The starting design is a nanobody modelled against the ribonuclease VapC. Its CDR3 loop lies across a largely helical surface, while CDR2 and part of the framework meet the neighbouring loops and helix ends.

Target sequence: MILVDTSIWIDHLRRGDRQLATLLEAGEVVCHPFVIGELACGRLARRRVILELLHALPRTGQAEHDEILMFIEERRLDGGGIGLIDAHILWAAVTQSHELWTRDARLRRIASRLGVAFGKG

Starting nanobody: QVQLQESGGGLVQPGGSLRLSCAASGFTLSDYSMSWVRQAPGEGREWVSTIMRTRGTTYYADSVKGRFTIARDNVKNTLYLLMDSLKSDDTAVYYCARLDWQQMTFDYWGQGTQVTVSS

The predicted pose of the binder on its target:
């Protein structure tokens, strides 16, 4: 499935993204719990409705803390300019066979190295 | 013109079964993702299940997984929620709602049907 990161969701919520809407209608989108958490920390117009819709999507599994520390070391994610939430998102994409869609250049570069990047670019 | 009308609620004992119906008019049901959402007295709305527009992929809240089945009949333009092994926690008003993923909203709701599970 397509794991959509926070950057793509923000763009969709602000100005719409037809590709994302098409994937949502096809049932091909999965959501990471931490992406929902990041969106919930932001300023959401229509907050209640948006959170309800996000909760109506399939969710990825979530790594335990020690699992994510092992994943960071094993896949050499340290020093790549990504944060802990990004590592969790990458873990879900790799371990659960999802493609990661992001506009963050650093995260997309690492997703490409791990073979999980969505789309052409 | 778009209308959603739920029916099939009622009083049932724990362990019982019900089938809820949501008759759609003014649009083709299979052209949209559709959800069941419930609201218990004094509680917020709780998502129950979704059937996606394309291919009819289905998703369930953990609280109902394995007990509830969402289905649609495109000939009758009707959405169903088949509820088995009902528990007192399932007592709520059940709504069907239409999703618009481009606008990120539930753009139409039915009036709801009451399900009461009591011993």
């Amino acid at each position: 499935m397509i794991l959509v990161d926070t950057s793509i969701w923000i763009d969709h919520l602000r100005r719409g993204d037809r590709q994302l809407a098409t994937l949502l209608e096809a049932g091909e989108v999965v959501c990471h719990p931490f992406v929902i958490g990041e969106l919930a920390c932001g300023r959401l117009a229509r907050r209640r409705v948006i959170l309800e819709l996000l909760h109506a999507l399939p969710r990825t599994g979530q790594a335990e803390h020690d699992e994510i520390l092992m994943f960071i070391e094993e896949r050499r994610l340290d020093g790549g300019g990504i944060g802990l939430i990004d590592a969790h998102i990458l873990w879900a994409a790799v371990t659960q066979s999802h493609e990661l869609w992001t506009r963050d250049a650093r995260l997309r570069r690492i997703a490409s190295r791990l073979g999980v990047a969505f789309g052409k670019g | 013109q778009v209308q959603l009308q739920e029916s099939g609620g009622g009083l049932v004992q724990p362990g019982g079964s019900l089938r809820l119906s949501c008759a759609a008019s003014g649009f083709t049901l299979s052209d949209y993702s559709m959800s069941w959402v419930r609201q218990a007295p004094g509680e917020g709305r709780e998502w129950v299940s979704t059937i996606m527009r394309t291919r009819g992929t289905t998703y369930y809240a953990d609280s109902v997984k394995g007990r509830f089945t969402i289905a649609r009949d495109n000939v009758k333009n009707t959405l169903y929620l088949l509820m088995d092994s009902l528990k007192s926690d399932d007592t709520a008003v059940y709504y069907c709602a239409r999703l618009d993923w481009q606008q990120m909203t539930f753009d139409y709701w039915g009036q709801g049907t009451q399900v009461t599970v009591s011993s």

Numbering runs sequentially along each chain, without an antibody scheme. In CDR3, Met104 nestles among the target's Trp9, His12, Leu13, Ile50 and Leu53, and Trp101 lies against target Leu24, Glu25, Leu53 and Leu57. In CDR2, residues 52 to 54 follow the target from Glu25 to Gly27.

All structures and effects here are computed, by comparing predicted interfaces, and none is measured. Each mutant is built on the best design so far, and its mutations, always in the nanobody, are carried forward only if it improves on that design.

## Positions 54 and 101

If Thr54 went to His and Trp101 to Arg, would the nanobody lose grip? Yes, its predicted grip loosens greatly.

Thr54 shared a backbone hydrogen bond with target Glu25, and Trp101 covered a leucine-rich patch. A charged arginine plausibly suits that patch poorly, but the mutant cannot be placed reliably, so its contacts are unknown.

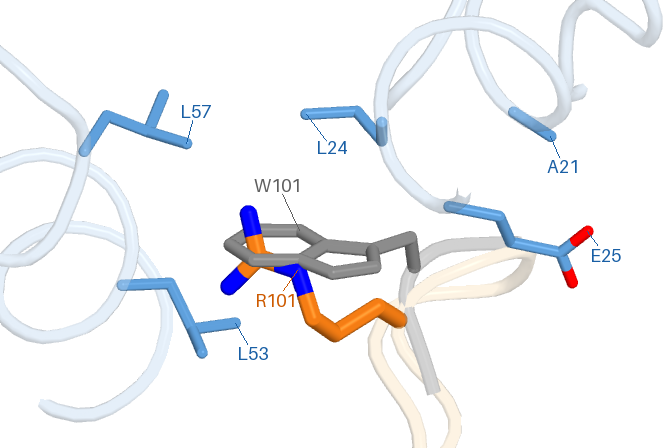
Trp101 to Arg near target Leu24, Glu25 and Leu53, with the old side chain gray, the new one orange and target residues blue. Here and below, any dashes link polar atoms that lie close in one sampled model; a bond that most other predictions lack is treated as absent in the text.

## Positions 102 and 104

What happens to binding with Gln102 to Leu and Met104 to Phe? It is predicted to stay roughly unchanged.

Leu102 reaches beyond target Ala21 to Gly16 and Arg18, and Phe104 adds target Leu24 and Leu54 to the methionine's contacts. Losses elsewhere, including Trp101's contact with target Leu53, may offset these gains.

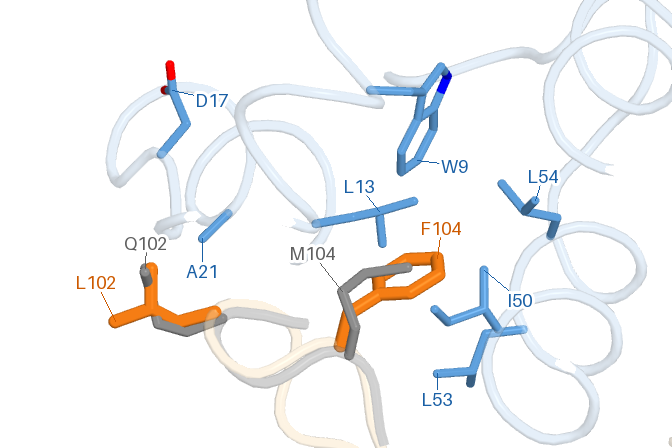
Met104 to Phe and Gln102 to Leu, with target Trp9, Leu13, Ala21 and Leu53.

## Positions 54, 102 and 106

True or false: Thr54 to Val, Gln102 to Leu and Phe106 to Tyr would outperform the starting design. True, the modelled binding is better, and all three carry forward.

Val54 keeps the backbone bond to target Glu25 and now also rests against that residue. Leu102 spreads from target Ala21 onto Gly16, Asp17 and Arg18, while Tyr106 holds target Leu53 but leaves Glu52. Extra nonpolar packing may explain the gain, though no single mutation can claim it.

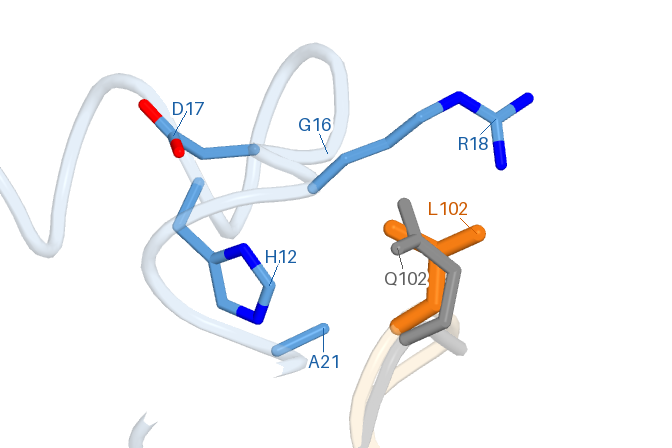
Gln102 to Leu beside target Gly16, Asp17, Arg18 and Ala21.

## Positions 52 and 99

Would you expect Met52 to Tyr and Leu99 to Pro to loosen the hold? No, the predicted hold tightens, and both are kept.

Met52 only grazed the target, whereas Tyr52 lies on target Ala26 and Gly27 and hydrogen-bonds to the Ala56 backbone. Pro99 largely gives up target Leu53, and Val54 loses its backbone bond. The ring's broader contact, or a CDR3 stiffened by proline, may outweigh those losses.

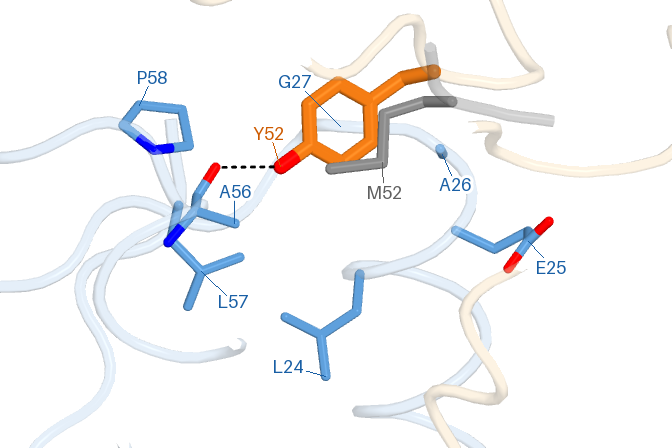
Met52 to Tyr near target Ala26, Gly27 and Ala56.

## Positions 52 and 102

With Tyr52 to Gly and Leu102 to Gln, would the grip slacken? No, the computed grip stays about the same.

Gly52 scarcely reaches target Ala26 and Gly27, and Gln102 retains only target Ala21. Meanwhile Ser33 in CDR1 gains a hydrogen bond and packing with target Glu25, which may compensate. Tyr52 and Leu102 stay.

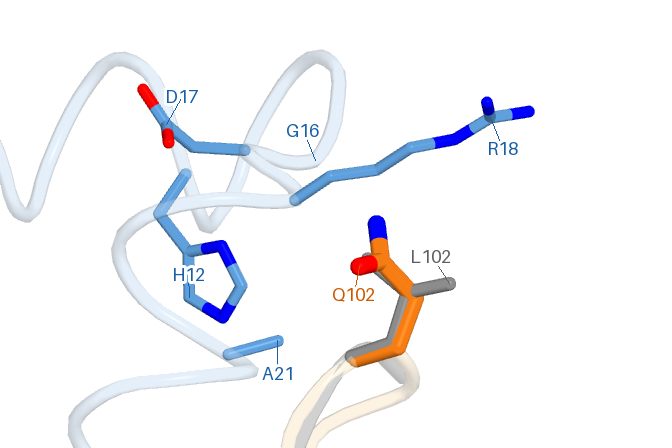
Leu102 to Gln beside target Gly16, Arg18 and Ala21.

## Positions 52 and 54

How does binding respond to Tyr52 to Ile and Val54 to Pro? It is predicted to get much weaker.

Ile52 loses most of the ring's contact. Pro54 still meets target Ala26, but the nanobody's Arg53 loses its backbone bond to target Glu25. Since glycine was tolerated at 52, a loop distorted by proline or branched isoleucine seems likelier than the missing ring alone.

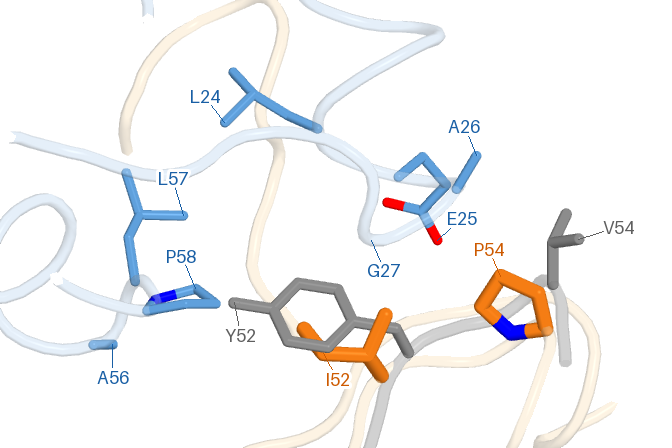
Tyr52 to Ile and Val54 to Pro along target Glu25, Ala26 and Gly27.

## Positions 33 and 101

True or false: Ser33 to Ala with Trp101 to Tyr would beat the best design so far. True, it is predicted to bind better, and both mutations are adopted.

Ala33 keeps its backbone bond to target Glu25, losing the one made by the hydroxyl. Tyr101 retains the backbone bond to target His12 and packing against Ala21, Leu24 and Glu25, but drops target Leu53, Leu57 and a hydrogen bond to Glu25. These thinner contacts do not explain the gain.

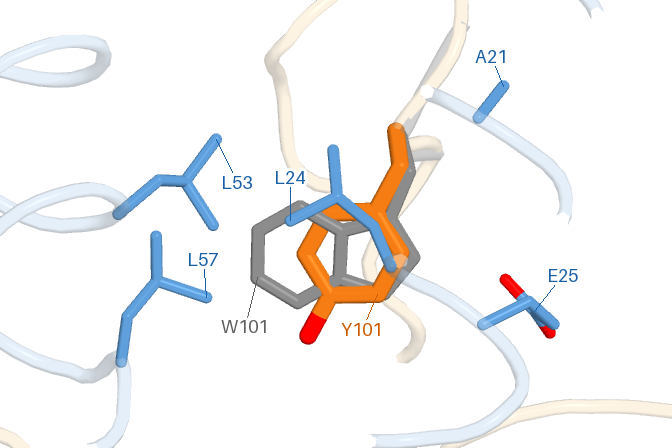
Trp101 to Tyr among target Ala21, Leu24, Glu25, Leu53 and Leu57.

## Positions 59 and 102

Should Tyr59 to Phe and Leu102 to Val loosen the hold? Yes, the modelled hold loosens.

Lacking a hydroxyl, Phe59 cannot bond to the backbone of target Arg59, and it keeps target Pro58 but loses Leu57. The shorter Val102 only skims the surface around target Arg18 and Ala21 that leucine covered. Either loss could contribute.

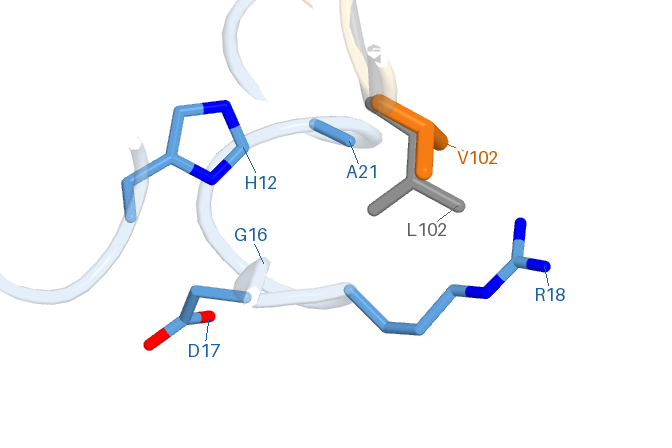
Leu102 to Val near target Gly16, Arg18 and Ala21.

## Positions 32, 33 and 106

If Tyr32 went to His, Ala33 to Arg and Tyr106 to Ile, would grip be lost? Yes, the predicted loss is large.

Position 32 remains marginal, and Ile106 touches target Val49 as well as Leu53. Arg33 bonds to the backbone of target Leu24, while nanobody residues 33, 53 and 101 all lose contacts with target Glu25. The bulky arginine may be prying that cluster apart.

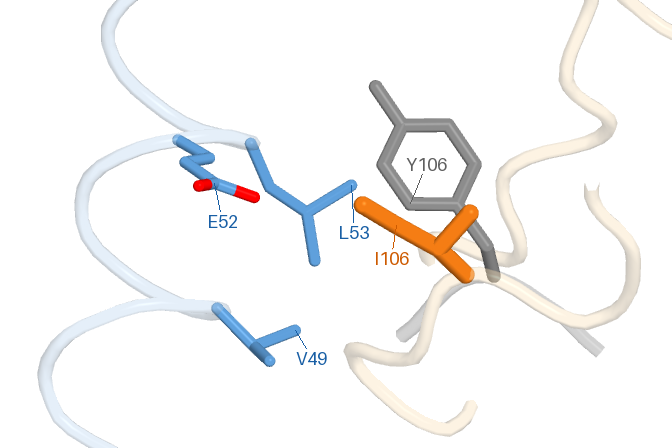
Tyr106 to Ile beside target Val49, Glu52 and Leu53.

## Positions 31 and 101

What do Asp31 to Ile and Tyr101 to Thr do to binding? They weaken it in the prediction.

Residue 31 hardly meets target Glu25 in either form. Thr101 keeps the tyrosine's partners and adds hydrogen bonds to target Glu25 and the Ala21 backbone. Perhaps such bonds, which compete with water, cannot replace a broad ring.

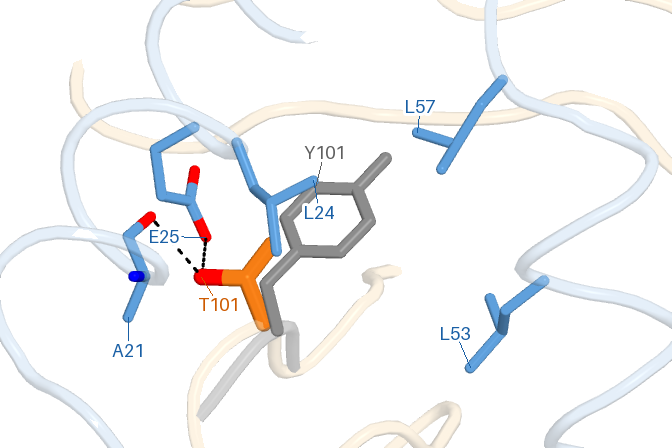
Tyr101 to Thr facing target Ala21, Leu24 and Glu25.

## Positions 52, 57 and 101

True or false: Tyr52 to Asn, Thr57 to Ser and Tyr101 to Trp would outperform the best design so far. False, predicted binding falls far short.

Asn52 still meets target Ala26 and Gly27, position 57 makes no lasting contact either way, and Trp101 regains target Leu53 and Leu57. Arg53 stops packing against target Glu25, but the contacts leave so large a drop unexplained.

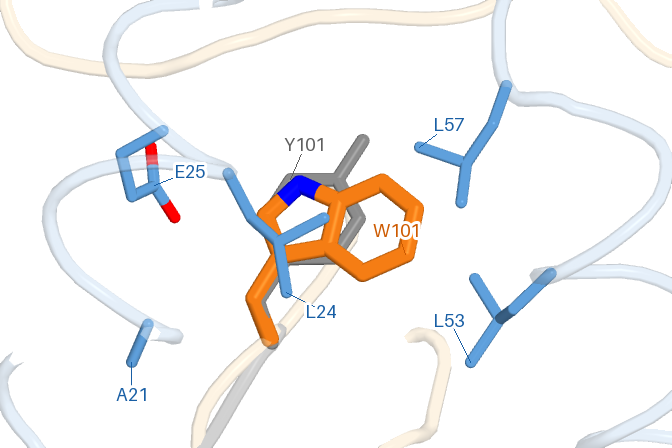
Tyr101 to Trp among target Leu24, Glu25, Leu53 and Leu57.

## Positions 31 and 101 again

Would you expect Asp31 to Met and Tyr101 to Glu to loosen the hold? Yes, the computed hold is far looser.

Met31 loses even the aspartate's faint contact. Glu101 occupies the tyrosine's site, bringing a negative charge beside target Glu25, and Ala33 loses its bond to that residue. Repulsion between the acids is a reasonable inference.

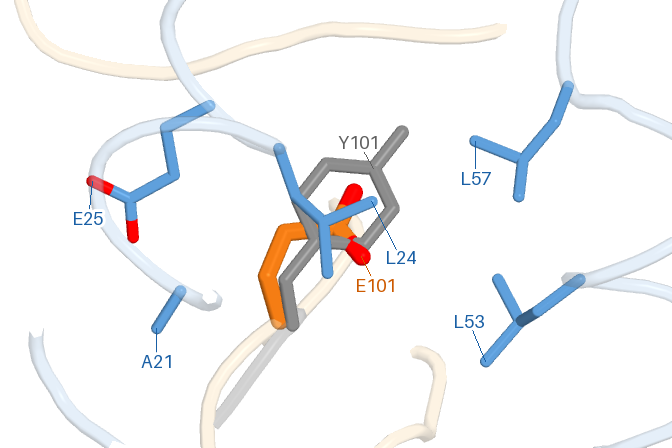
Tyr101 to Glu next to target Ala21, Leu24 and Glu25.

## Positions 52, 54 and 104

Would the nanobody lose grip with Tyr52 to Val, Val54 to Ile and Met104 to Val? Yes, its modelled grip weakens sharply.

The two CDR2 positions keep their partners. Val104 retains the backbone bond to target Arg46 and picks up Ile50, but no longer reaches target Trp9 or His12. A short, branched side chain may underfill this hydrophobic pocket, although the other mutations could share the blame.

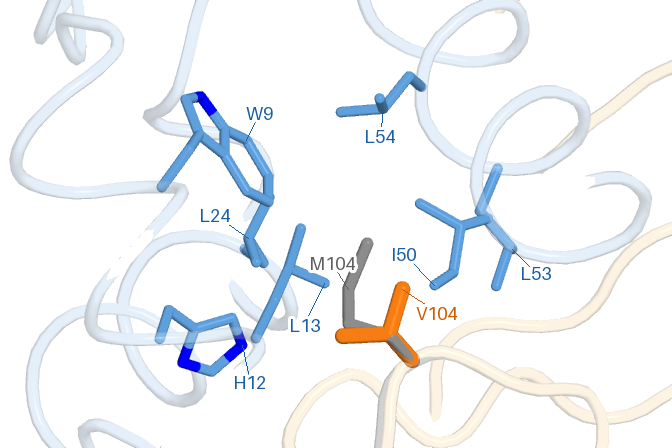
Met104 to Val among target Trp9, His12, Leu13 and Leu53.

## Positions 54, 59 and 104

What happens if we go with Val54 to Gln, Tyr59 to Phe and Met104 to Ile? Predicted binding gets weaker.

Gln54 lets go of target Ala26, Phe59 again forfeits the bond to target Arg59, and Ile104 trades target Trp9 for Ile50. Each position gives something up, so the cost cannot be assigned to one.

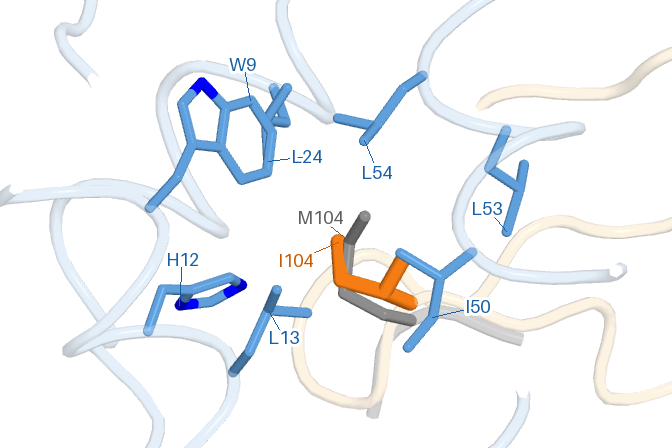
Met104 to Ile with target Trp9, His12, Leu13 and Ile50.

## Positions 55, 59 and 101

True or false: Arg55 to His, Tyr59 to Val and Tyr101 to Ile would improve on the best design so far. False, this mutant is expected to bind far worse.

His55 loses the salt bridge to target Glu28, and Val59 the bond to the backbone of target Arg59. Ile101 keeps the tyrosine's partners. Removing these polar links and both tyrosine rings at once may be too costly.

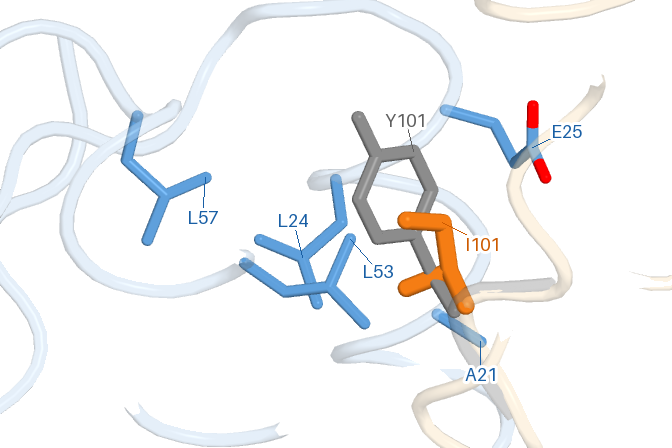
Tyr101 to Ile against target Ala21, Leu24 and Glu25.

## Positions 101 and 102

Are Tyr101 to Asn and Leu102 to Arg likely to loosen the hold? Yes, it loosens in the prediction.

Asn101 hydrogen-bonds to target Glu25, but its packing shrinks to target Leu24. Arg102 keeps target Ala21 while placing a positive charge near target Arg18. Reduced coverage and repulsion could both matter.

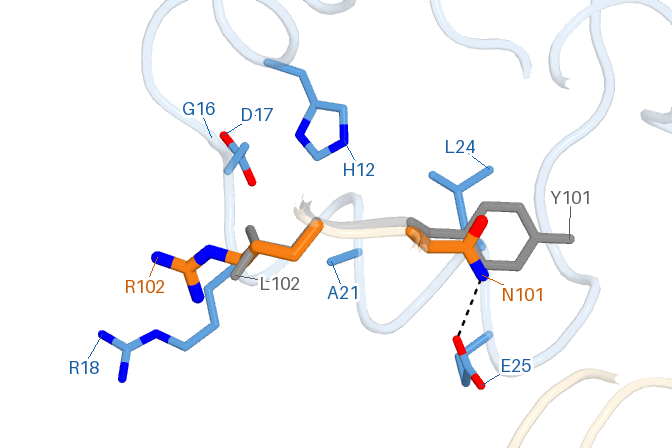
Tyr101 to Asn and Leu102 to Arg near target Arg18, Ala21, Leu24 and Glu25.

## Positions 52, 53 and 101

If Tyr52 went to Lys, Arg53 to His and Tyr101 to Ile, would the grip suffer? Yes, the predicted grip is much poorer.

The old residues together clasped the target around Glu25, Ala26 and Gly27. Disturbing both loops there may undo the fit, but no dependable arrangement emerges to show how.

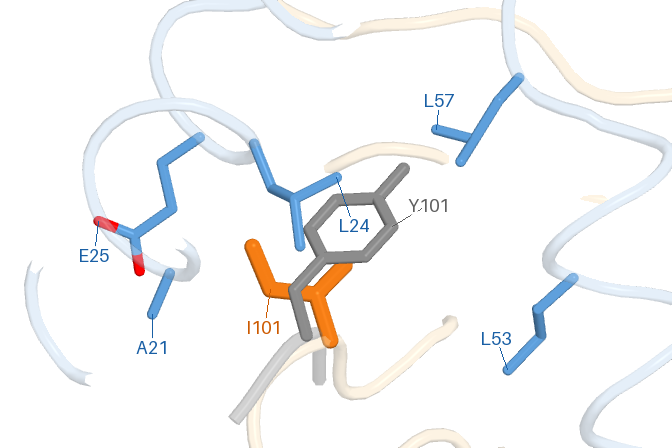
Tyr101 to Ile, shown with target Ala21, Leu24 and Glu25.

## Positions 53 and 55

What becomes of binding with Arg53 to Gln and Arg55 to Gly? Very little changes in the prediction, so neither is kept.

Gln53 preserves the backbone bond and packing with target Glu25 and adds Ala26. Gly55 gives up the salt bridge to target Glu28, suggesting that this charge pair is dispensable.

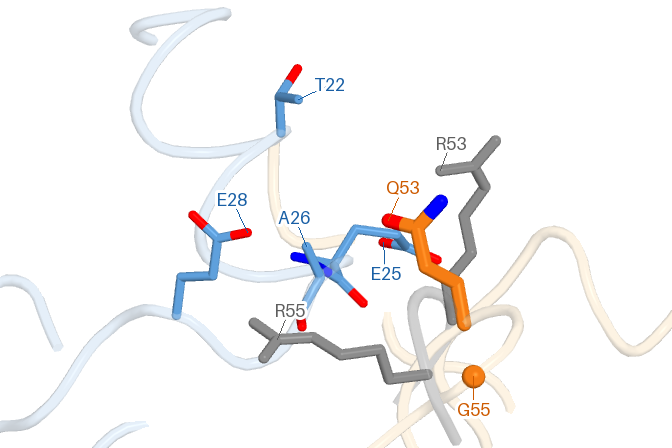
Arg53 to Gln and Arg55 to Gly beside target Glu25, Ala26 and Glu28.

## What the predictions favor

The best design overall combines Ser33 to Ala, Met52 to Tyr, Thr54 to Val, Leu99 to Pro, Trp101 to Tyr, Gln102 to Leu and Phe106 to Tyr. Its interface is confidently modelled, and it is predicted to bind far better than the start.

Its sequence: QVQLQESGGGLVQPGGSLRLSCAASGFTLSDYAMSWVRQAPGEGREWVSTIYRVRGTTYYADSVKGRFTIARDNVKNTLYLLMDSLKSDDTAVYYCARPDYLQMTYDYWGQGTQVTVSS

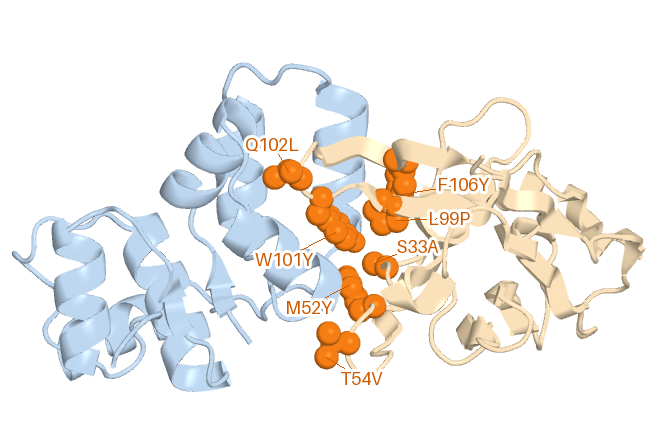
The whole final complex, with the target pale blue, the nanobody pale orange and the side chains that differ from the start as orange spheres.

Because mutations always came in groups, preferences at single positions are inferences. The predictions favor a binder that surrounds target Glu25, with backbone bonds from nanobody positions 33 and 53 and an aromatic ring at 101. A small residue suits 33, arginine or glutamine serves at 53, and tyrosine appears best at 101.

The pocket at target Trp9, His12 and Leu13 favors a long or aromatic hydrophobe at nanobody position 104, either methionine or phenylalanine. Around this core, the predictions favor Tyr59 with its hydroxyl, Val54, Tyr52 and Leu102, although the last two could be replaced together at little cost.

The changes to avoid are those that accompanied weaker predicted binding: charged or nonaromatic residues at 101, valine or isoleucine at 104, arginine at 33 or 102, proline at 54, and loss of the hydroxyl at 59.